Engineer: A phenylalanine on a helix sits in the middle of this site, on the DUF7344 domain-containing protein from Haladaptatus halobius.

The target sequence is: MDDKHLEPNDISIDTLITVLSNEHRRIILAYLLQENDPALLEELIDCIVREFQPDGEVRQNELRTFTALKLQHVHLPLMDDVGIIEYDTGLKTVEGMDAIELAKPYLEFVRQNNSK

The starting minibinder is: SEKELRRLKALLESMAKVFEERKGGDDKVAKKISKLAKKLFDDEIKKGKSDEELLDVLDKFGDFFIDAIEDVKVKGKELDDAYIDRLEKVVKDN

Structure prediction before any mutation:
């Protein structure tokens, strides 16, 4: 019996699907779930840049710049609003909320289907 | 939504600030691209594009921007009207 008597941060399936529809947001969630919670904003940016494997210093630097802008202004605020993370803009920290566990089976499915 | 629109406007302002701060040594290319992007995204927001459509445009703009900076800084290309036309198409055709 699933326990609906706790005070969970319930996220609707439609909201969860929306969060998971973007690769940056999936990388963020996977990073936090690998015992990297809480995380610094810079750690998340580094993680995403490594995942994209940019070729050369110019591409790496510009990808890092653009990634930072997207995380700070779009992805982290969106994920904070729906309650799957807590984003502290002053400390530049990100903490996974209880609802982050709902993403785990979907992240595993996506990982297995994106192949090596 | 009104929140997502504010976020996109804040992103555009931050992007412009980041590229303006690169003007050590007169990085005119990044500055020119940043100003054009701000105008084009503001126009698309006024047309009522959804937040998801704007995010898609932003991702494609990022890819184009990275390519453009590499072309200028590594390959020595000039930022000409043809580059500007391609950027405008990327923003408008999404």
């Amino acid at each position: 019996m699933d326990d609906k008597h706790l005070e969970p941060n319930d996220i609707s399936i439609d909201t969860l699907i929306t969060v998971l529809s973007n690769e940056h947001r999936r990388i963020i969630l996977a990073y936090l779930l690998q015992e990297n919670d809480p995380a610094l904003l810079e750690e998340l940016i580094d993680c995403i840049v490594r995942e994209f494997q940019p070729d050369g210093e110019v591409r790496q630097n510009e990808l890092r710049t653009f990634t930072a802008l997207k995380l700070q202004h779009v992805h982290l605020p969106l994920m904070d609003d729906v309650g799957i993370i807590e984003y502290d803009t002053g400390l530049k920290t990100v903490e996974g909320m209880d609802a982050i566990e709902l993403a785990k089976p979907y992240l595993e499915f996506v990982r297995q289907n994106n192949s090596k | 939504s009104e929140k997502e629109l504010r976020r996109l406007k804040a992103l555009l302002e931050s992007m412009a600030k980041v590229f303006e701060e690169r003007k050590g040594g007169d990085d005119k290319v990044a500055k020119k691209i940043s100003k054009l992007a701000k105008k084009l995204f503001d126009d698309e927001i006024k047309k009522g594009k959804s937040d998801e459509e704007l995010l898609d445009v932003l991702d494609k703009f990022g890819d184009f921007f990275i390519d453009a900076i590499e072309d200028v800084k590594v390959k020595g290309k000039e930022l000409d009207d043809a580059y500007i036309d391609r950027l405008e198409k990327v923003v408008k055709d999404n």

Analyst: All structures and outcomes here are computed, not measured. The binder meets the target through its first and third helices. Each mutant is compared with the reference, the best design so far.

Engineer: What does glycine in place of the binder's Ala10 do?

Analyst: Predicted binding is much weaker. Ala10, in the first helix, only grazes target His73, yet the mutant has no reliable placement. That contact explains little; glycine may loosen the helix.

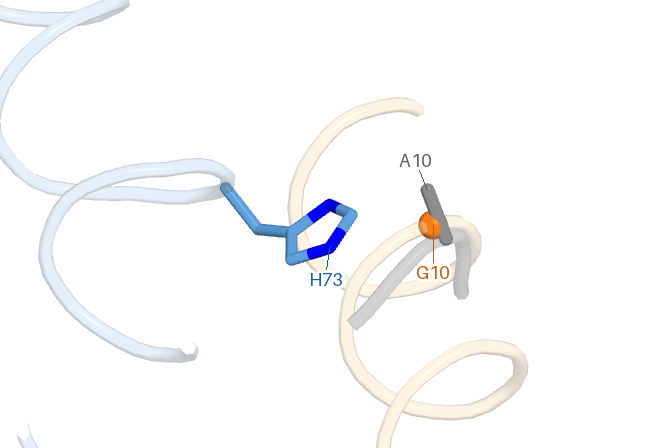
Glycine in place of Ala10 near target His73, with the old side chain gray, the new orange and the target blue. These views use one predicted model apiece and draw its polar contacts as dashes; a bond that most other predictions lack is treated as absent in the text.

Engineer: And tryptophan in place of Ile66, with tyrosine in place of Glu70?

Analyst: The pair is predicted to destabilize the complex greatly. In the third helix, Ile66 rests against target Arg59, Glu62 and Leu63, while Glu70 forms a salt bridge with that arginine. Added bulk or lost charge could explain why the mutant finds no clear fit.

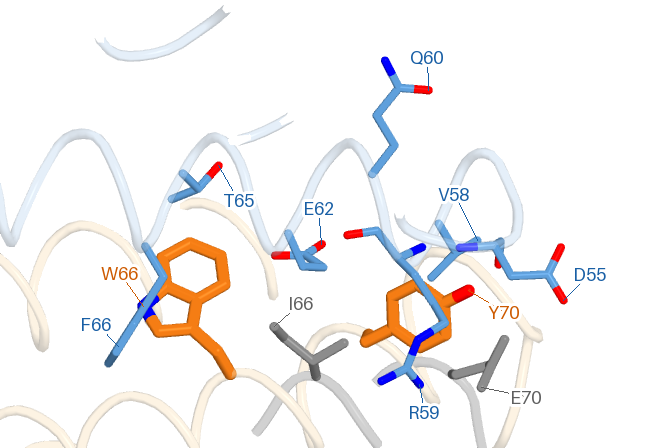
Tryptophan in place of Ile66 and tyrosine in place of Glu70, overlaid on the reference pose near target Arg59 and Glu62.

Engineer: Isoleucine in place of Arg7, with tyrosine in place of Leu58?

Analyst: The predicted effect is strongly negative, leaving the docking uncertain. First-helix Arg7 touches target Pro77 and pairs with Asp81; third-helix Leu58 meets target Phe66 and Lys70. Isoleucine cannot keep the salt bridge and tyrosine may crowd its neighbors, so either could be responsible.

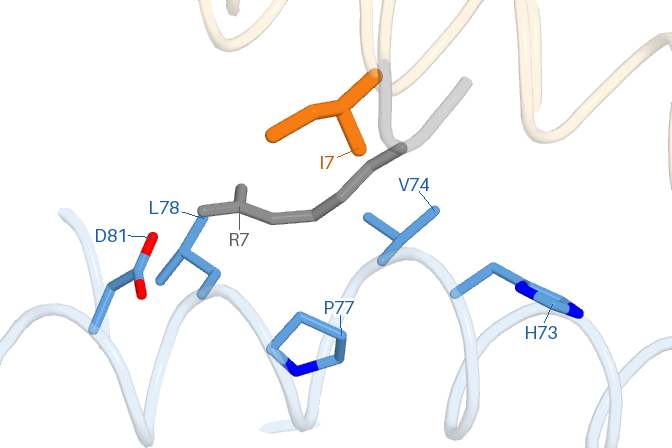
Isoleucine in place of Arg7, near target Pro77 and Asp81.

Engineer: What about lysine in place of Leu11?

Analyst: It is expected to reduce affinity sharply. Leu11 nestles against target Leu69, Lys70 and His73. The mutant has no dependable pose, plausibly because it buries a positive charge beside another lysine.

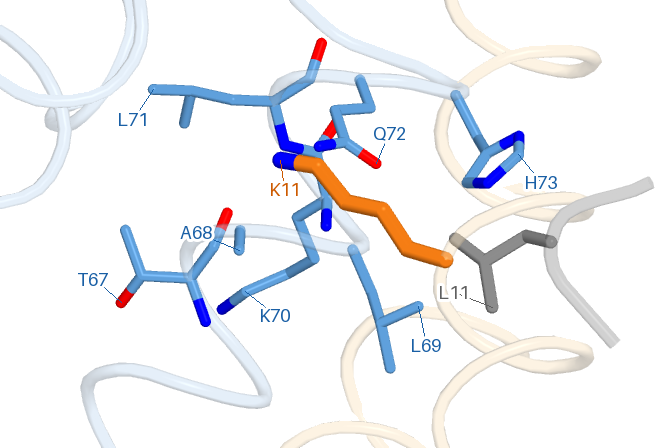
Lysine in place of Leu11, overlaid on the reference pose near target Leu69, Lys70 and His73.

Engineer: Proline in place of Asp59?

Analyst: Predicted binding is far weaker, with no settled arrangement. Asp59 forms a salt bridge with target Lys70. Proline removes the charge and, lacking a backbone amide hydrogen, probably disrupts the third helix.

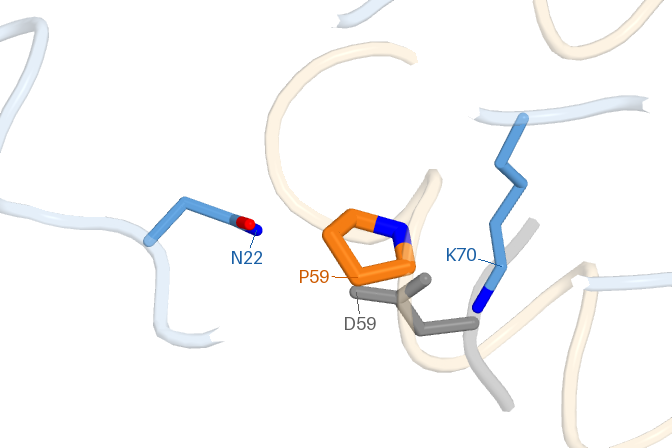
Proline in place of Asp59, overlaid on the reference pose near target Asn22 and Lys70.

Engineer: How does lysine in place of Ile66 fare?

Analyst: It is predicted to destabilize the complex severely, and its own contacts are uncertain. Isoleucine's compact, nonpolar shape seems to suit the patch at target Arg59, Glu62 and Leu63 better than a long, charged chain.

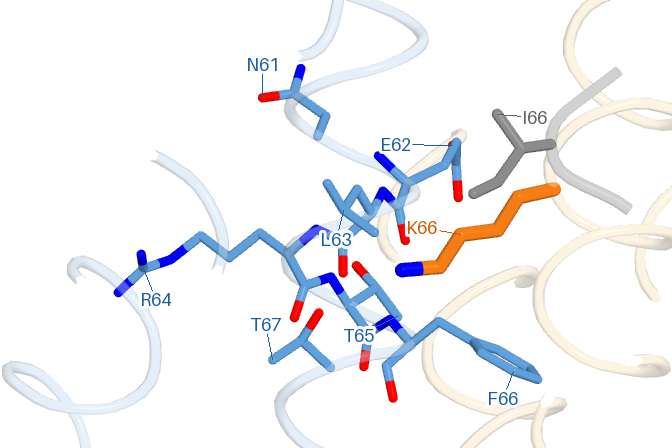
Lysine in place of Ile66, overlaid on the reference pose near target Glu62, Leu63 and Phe66.

Engineer: Methionine in place of Arg7, with asparagine in place of Leu58?

Analyst: The predicted effect is large and negative, with no convincing pose. Methionine cannot pair with target Asp81, and asparagine offers target Phe66 a polar group where leucine is nonpolar. Their effects cannot be separated.

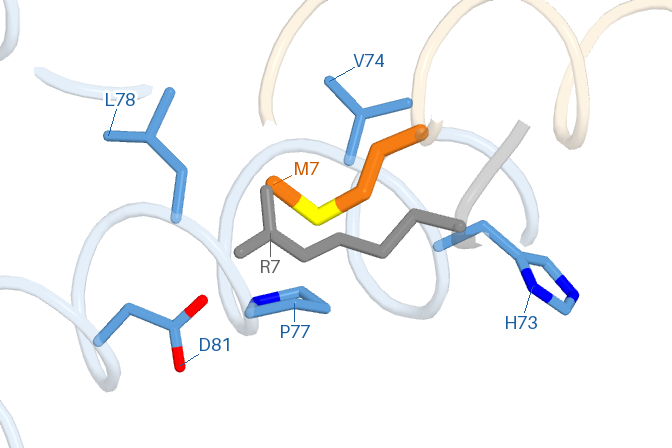
Methionine in place of Arg7, near target Pro77 and Asp81.

Engineer: Asparagine in place of Phe61?

Analyst: That is expected to reduce affinity greatly. Phe61, in the third helix, leans on target Phe66. The mutant cannot be placed reliably, perhaps because a small amide is a poor substitute for aromatic packing.

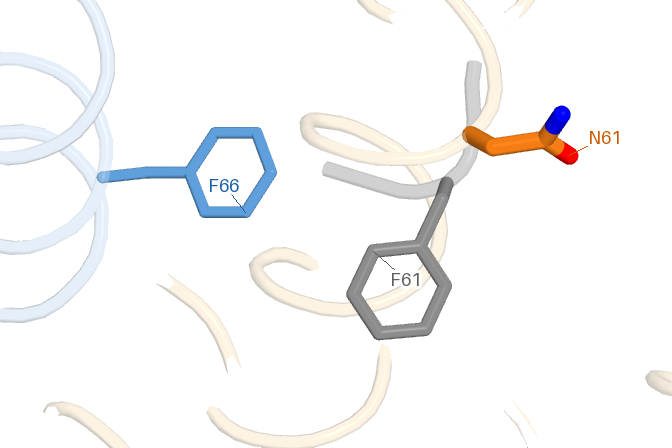
Asparagine in place of Phe61, overlaid on the reference pose near target Phe66.

Engineer: What about glutamate in place of Lys28?

Analyst: Predicted binding is stronger, and this mutant becomes the reference. Neither side chain at this second-helix position keeps a contact with the target, so contacts do not explain the gain.

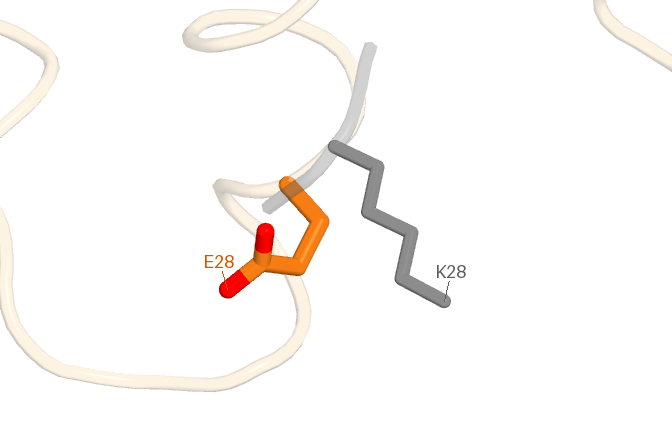
Glutamate in place of Lys28, with no target residue close enough to draw.

Engineer: Isoleucine in place of Arg7, with tyrosine in place of Ser14?

Analyst: Together they are predicted to destabilize the complex greatly, leaving its geometry unclear. Ser14, in the first helix, hydrogen-bonds to target His73, where tyrosine may be too large. Losing the arginine that pairs with target Asp81 could also be the cause.

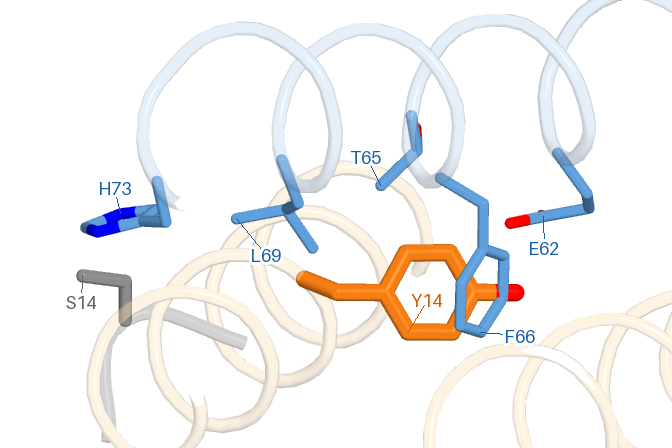
Tyrosine in place of Ser14, overlaid on the reference pose near target Leu69 and His73.

Engineer: Tyrosine in place of Phe19, with proline in place of Asp59?

Analyst: Predicted binding is much weaker, without a trustworthy pose. In the reference, first-helix Phe19 touches target Thr65 and Asp59 pairs with target Lys70. The proline is very damaging alone, so this says little about tyrosine.

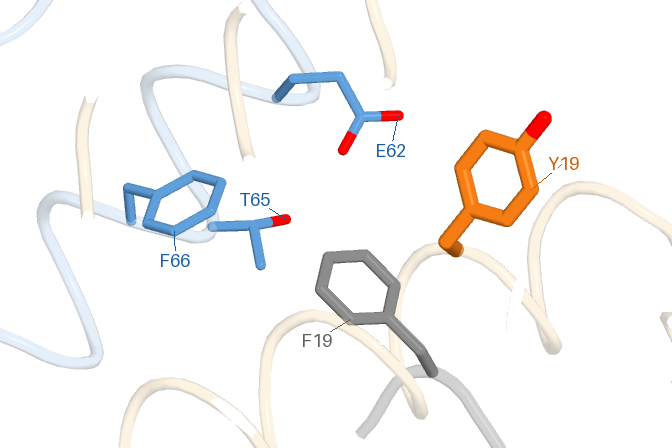
Tyrosine in place of Phe19, overlaid on the reference pose near target Thr65.

Engineer: Arginine in place of Met15?

Analyst: The predicted effect is strongly negative. Met15 reaches from the first helix to target Phe66 and Leu69. A charged group probably suits that greasy surface poorly, and no clear docking emerges.

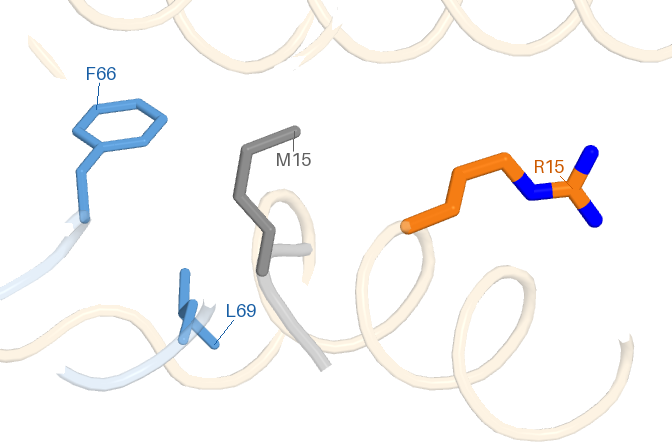
Arginine in place of Met15, overlaid on the reference pose near target Phe66 and Leu69.

Engineer: Methionine in place of Glu4, with glycine in place of Ala10?

Analyst: This pair is expected to enhance affinity greatly, and both changes join Glu28 in the reference. Early in the first helix, Glu4 only brushes target Leu78, whereas Met4 settles against target Val74. Gly10 still skims target His73, and binder Arg7 gains packing with target His73 and Leu78.

Nonpolar contact from methionine is a plausible reason, since glycine alone harms the starting design. But methionine never appears alone, and Glu28 is now present, so the credit stays unassigned.

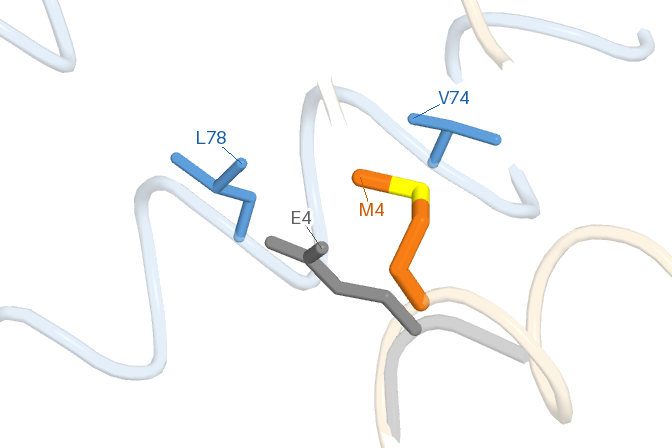
Methionine in place of Glu4, near target Val74 and Leu78.

Engineer: And glutamate in place of the binder's Gly62?

Analyst: It is predicted to stabilize the complex, and it is carried forward. This third-helix glycine hardly reaches target Phe66; glutamate lies against the ring and forms a salt bridge with target Lys70. Its carbon stem and charged tip seem to suit both neighbors. Elsewhere, binder Met4 shifts from target Val74 to Leu78, Leu11 gains target Val74, Ser14 gains target Leu69, and Arg7 loses its added packing.

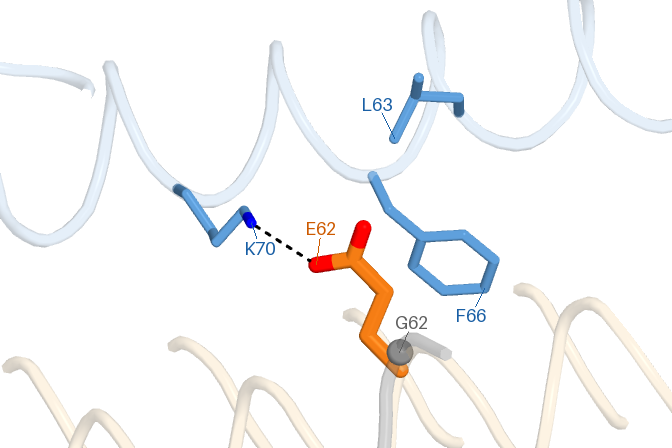
Glutamate in place of Gly62, near target Leu63, Phe66 and Lys70.

Engineer: Glutamate in place of Lys3, with valine in place of the binder's Glu62?

Analyst: Predicted binding is about the same, so the reference stands. Position 3, in the first helix, loses its salt bridge to target Asp81. Valine touches target Phe66 and Lys70 without a charge pair, and binder Glu70 gains packing against target Arg59. Those bridges may be dispensable, or the changes may offset each other.

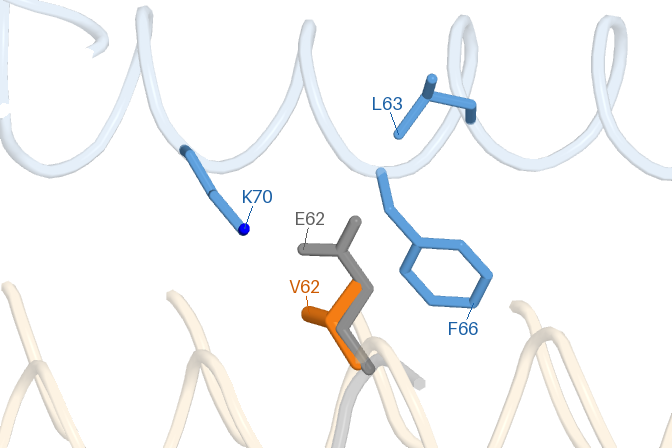
Valine in place of binder Glu62, near target Phe66 and Lys70.

Engineer: Phenylalanine in place of Leu11?

Analyst: It is expected to reduce affinity sharply. The ring keeps target Leu69, Lys70 and His73 but trades Val74 for Phe66. Binder Met4 moves from target Leu78 to Val74, and Arg7 gains target His73 and Val74, while binder Ser14 and Val18 lose target Leu69 and Thr65, respectively. The bulkier residue may unseat the first helix.

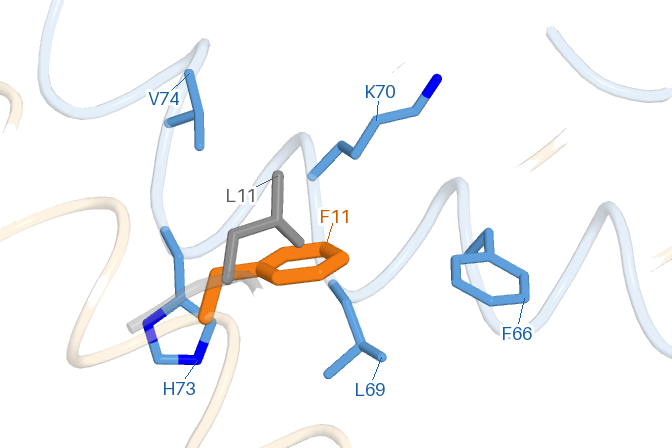
Phenylalanine in place of Leu11, near target Phe66, Leu69, Lys70, His73 and Val74.

Engineer: Alanine in place of Ser14?

Analyst: The predicted effect is roughly neutral, and serine stays. Alanine keeps the packing against target Leu69 and His73 but loses the hydrogen bond to the histidine, suggesting that bond adds little.

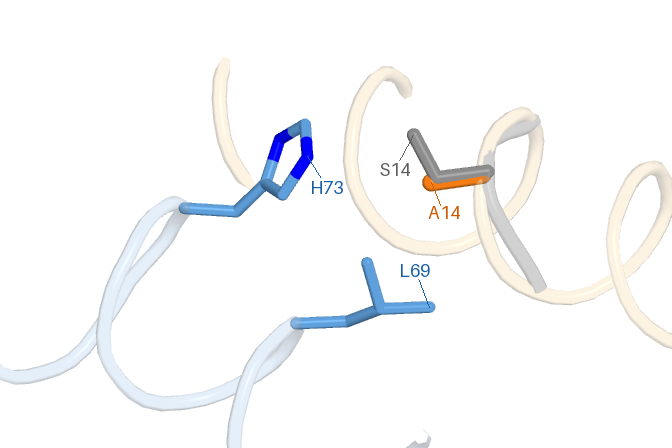
Alanine in place of Ser14, near target Leu69 and His73.

Engineer: Which design is best overall?

Analyst: The one carrying Met4, Gly10, Glu28 and Glu62, whose predicted binding is much stronger than the start's, with a confidently modelled interface.

Its sequence is: SEKMLRRLKGLLESMAKVFEERKGGDDEVAKKISKLAKKLFDDEIKKGKSDEELLDVLDKFEDFFIDAIEDVKVKGKELDDAYIDRLEKVVKDN

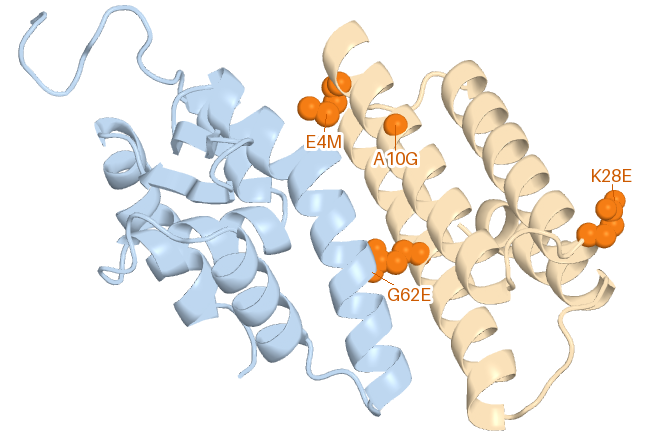
The whole final complex, with the target pale blue, the binder pale orange and side chains that differ from the start as orange spheres.

Engineer: So what does this target want from a binder?

Analyst: The predictions favor a nonpolar center: binder Leu11, Met15 and Ile66 covering the target helix around Leu63, Phe66, Leu69 and Val74, with binder Phe61 retained. Position 14 appears to suit a small residue, and position 62 a side chain that reaches target Phe66. Met4, favored together with Gly10, extends the coverage to target Leu78.

Around that center, the favored design matches charges: binder Arg7 with target Asp81, binder Asp59 and Glu62 with target Lys70, binder Asp67 and Glu70 with target Arg59, and binder Arg22 and Lys73 with target Glu62. What each bridge contributes is unresolved. The predictions argue against positive charge at binder positions 11, 15 and 66, an aromatic ring at 11, a small polar residue at 61, and proline at 59.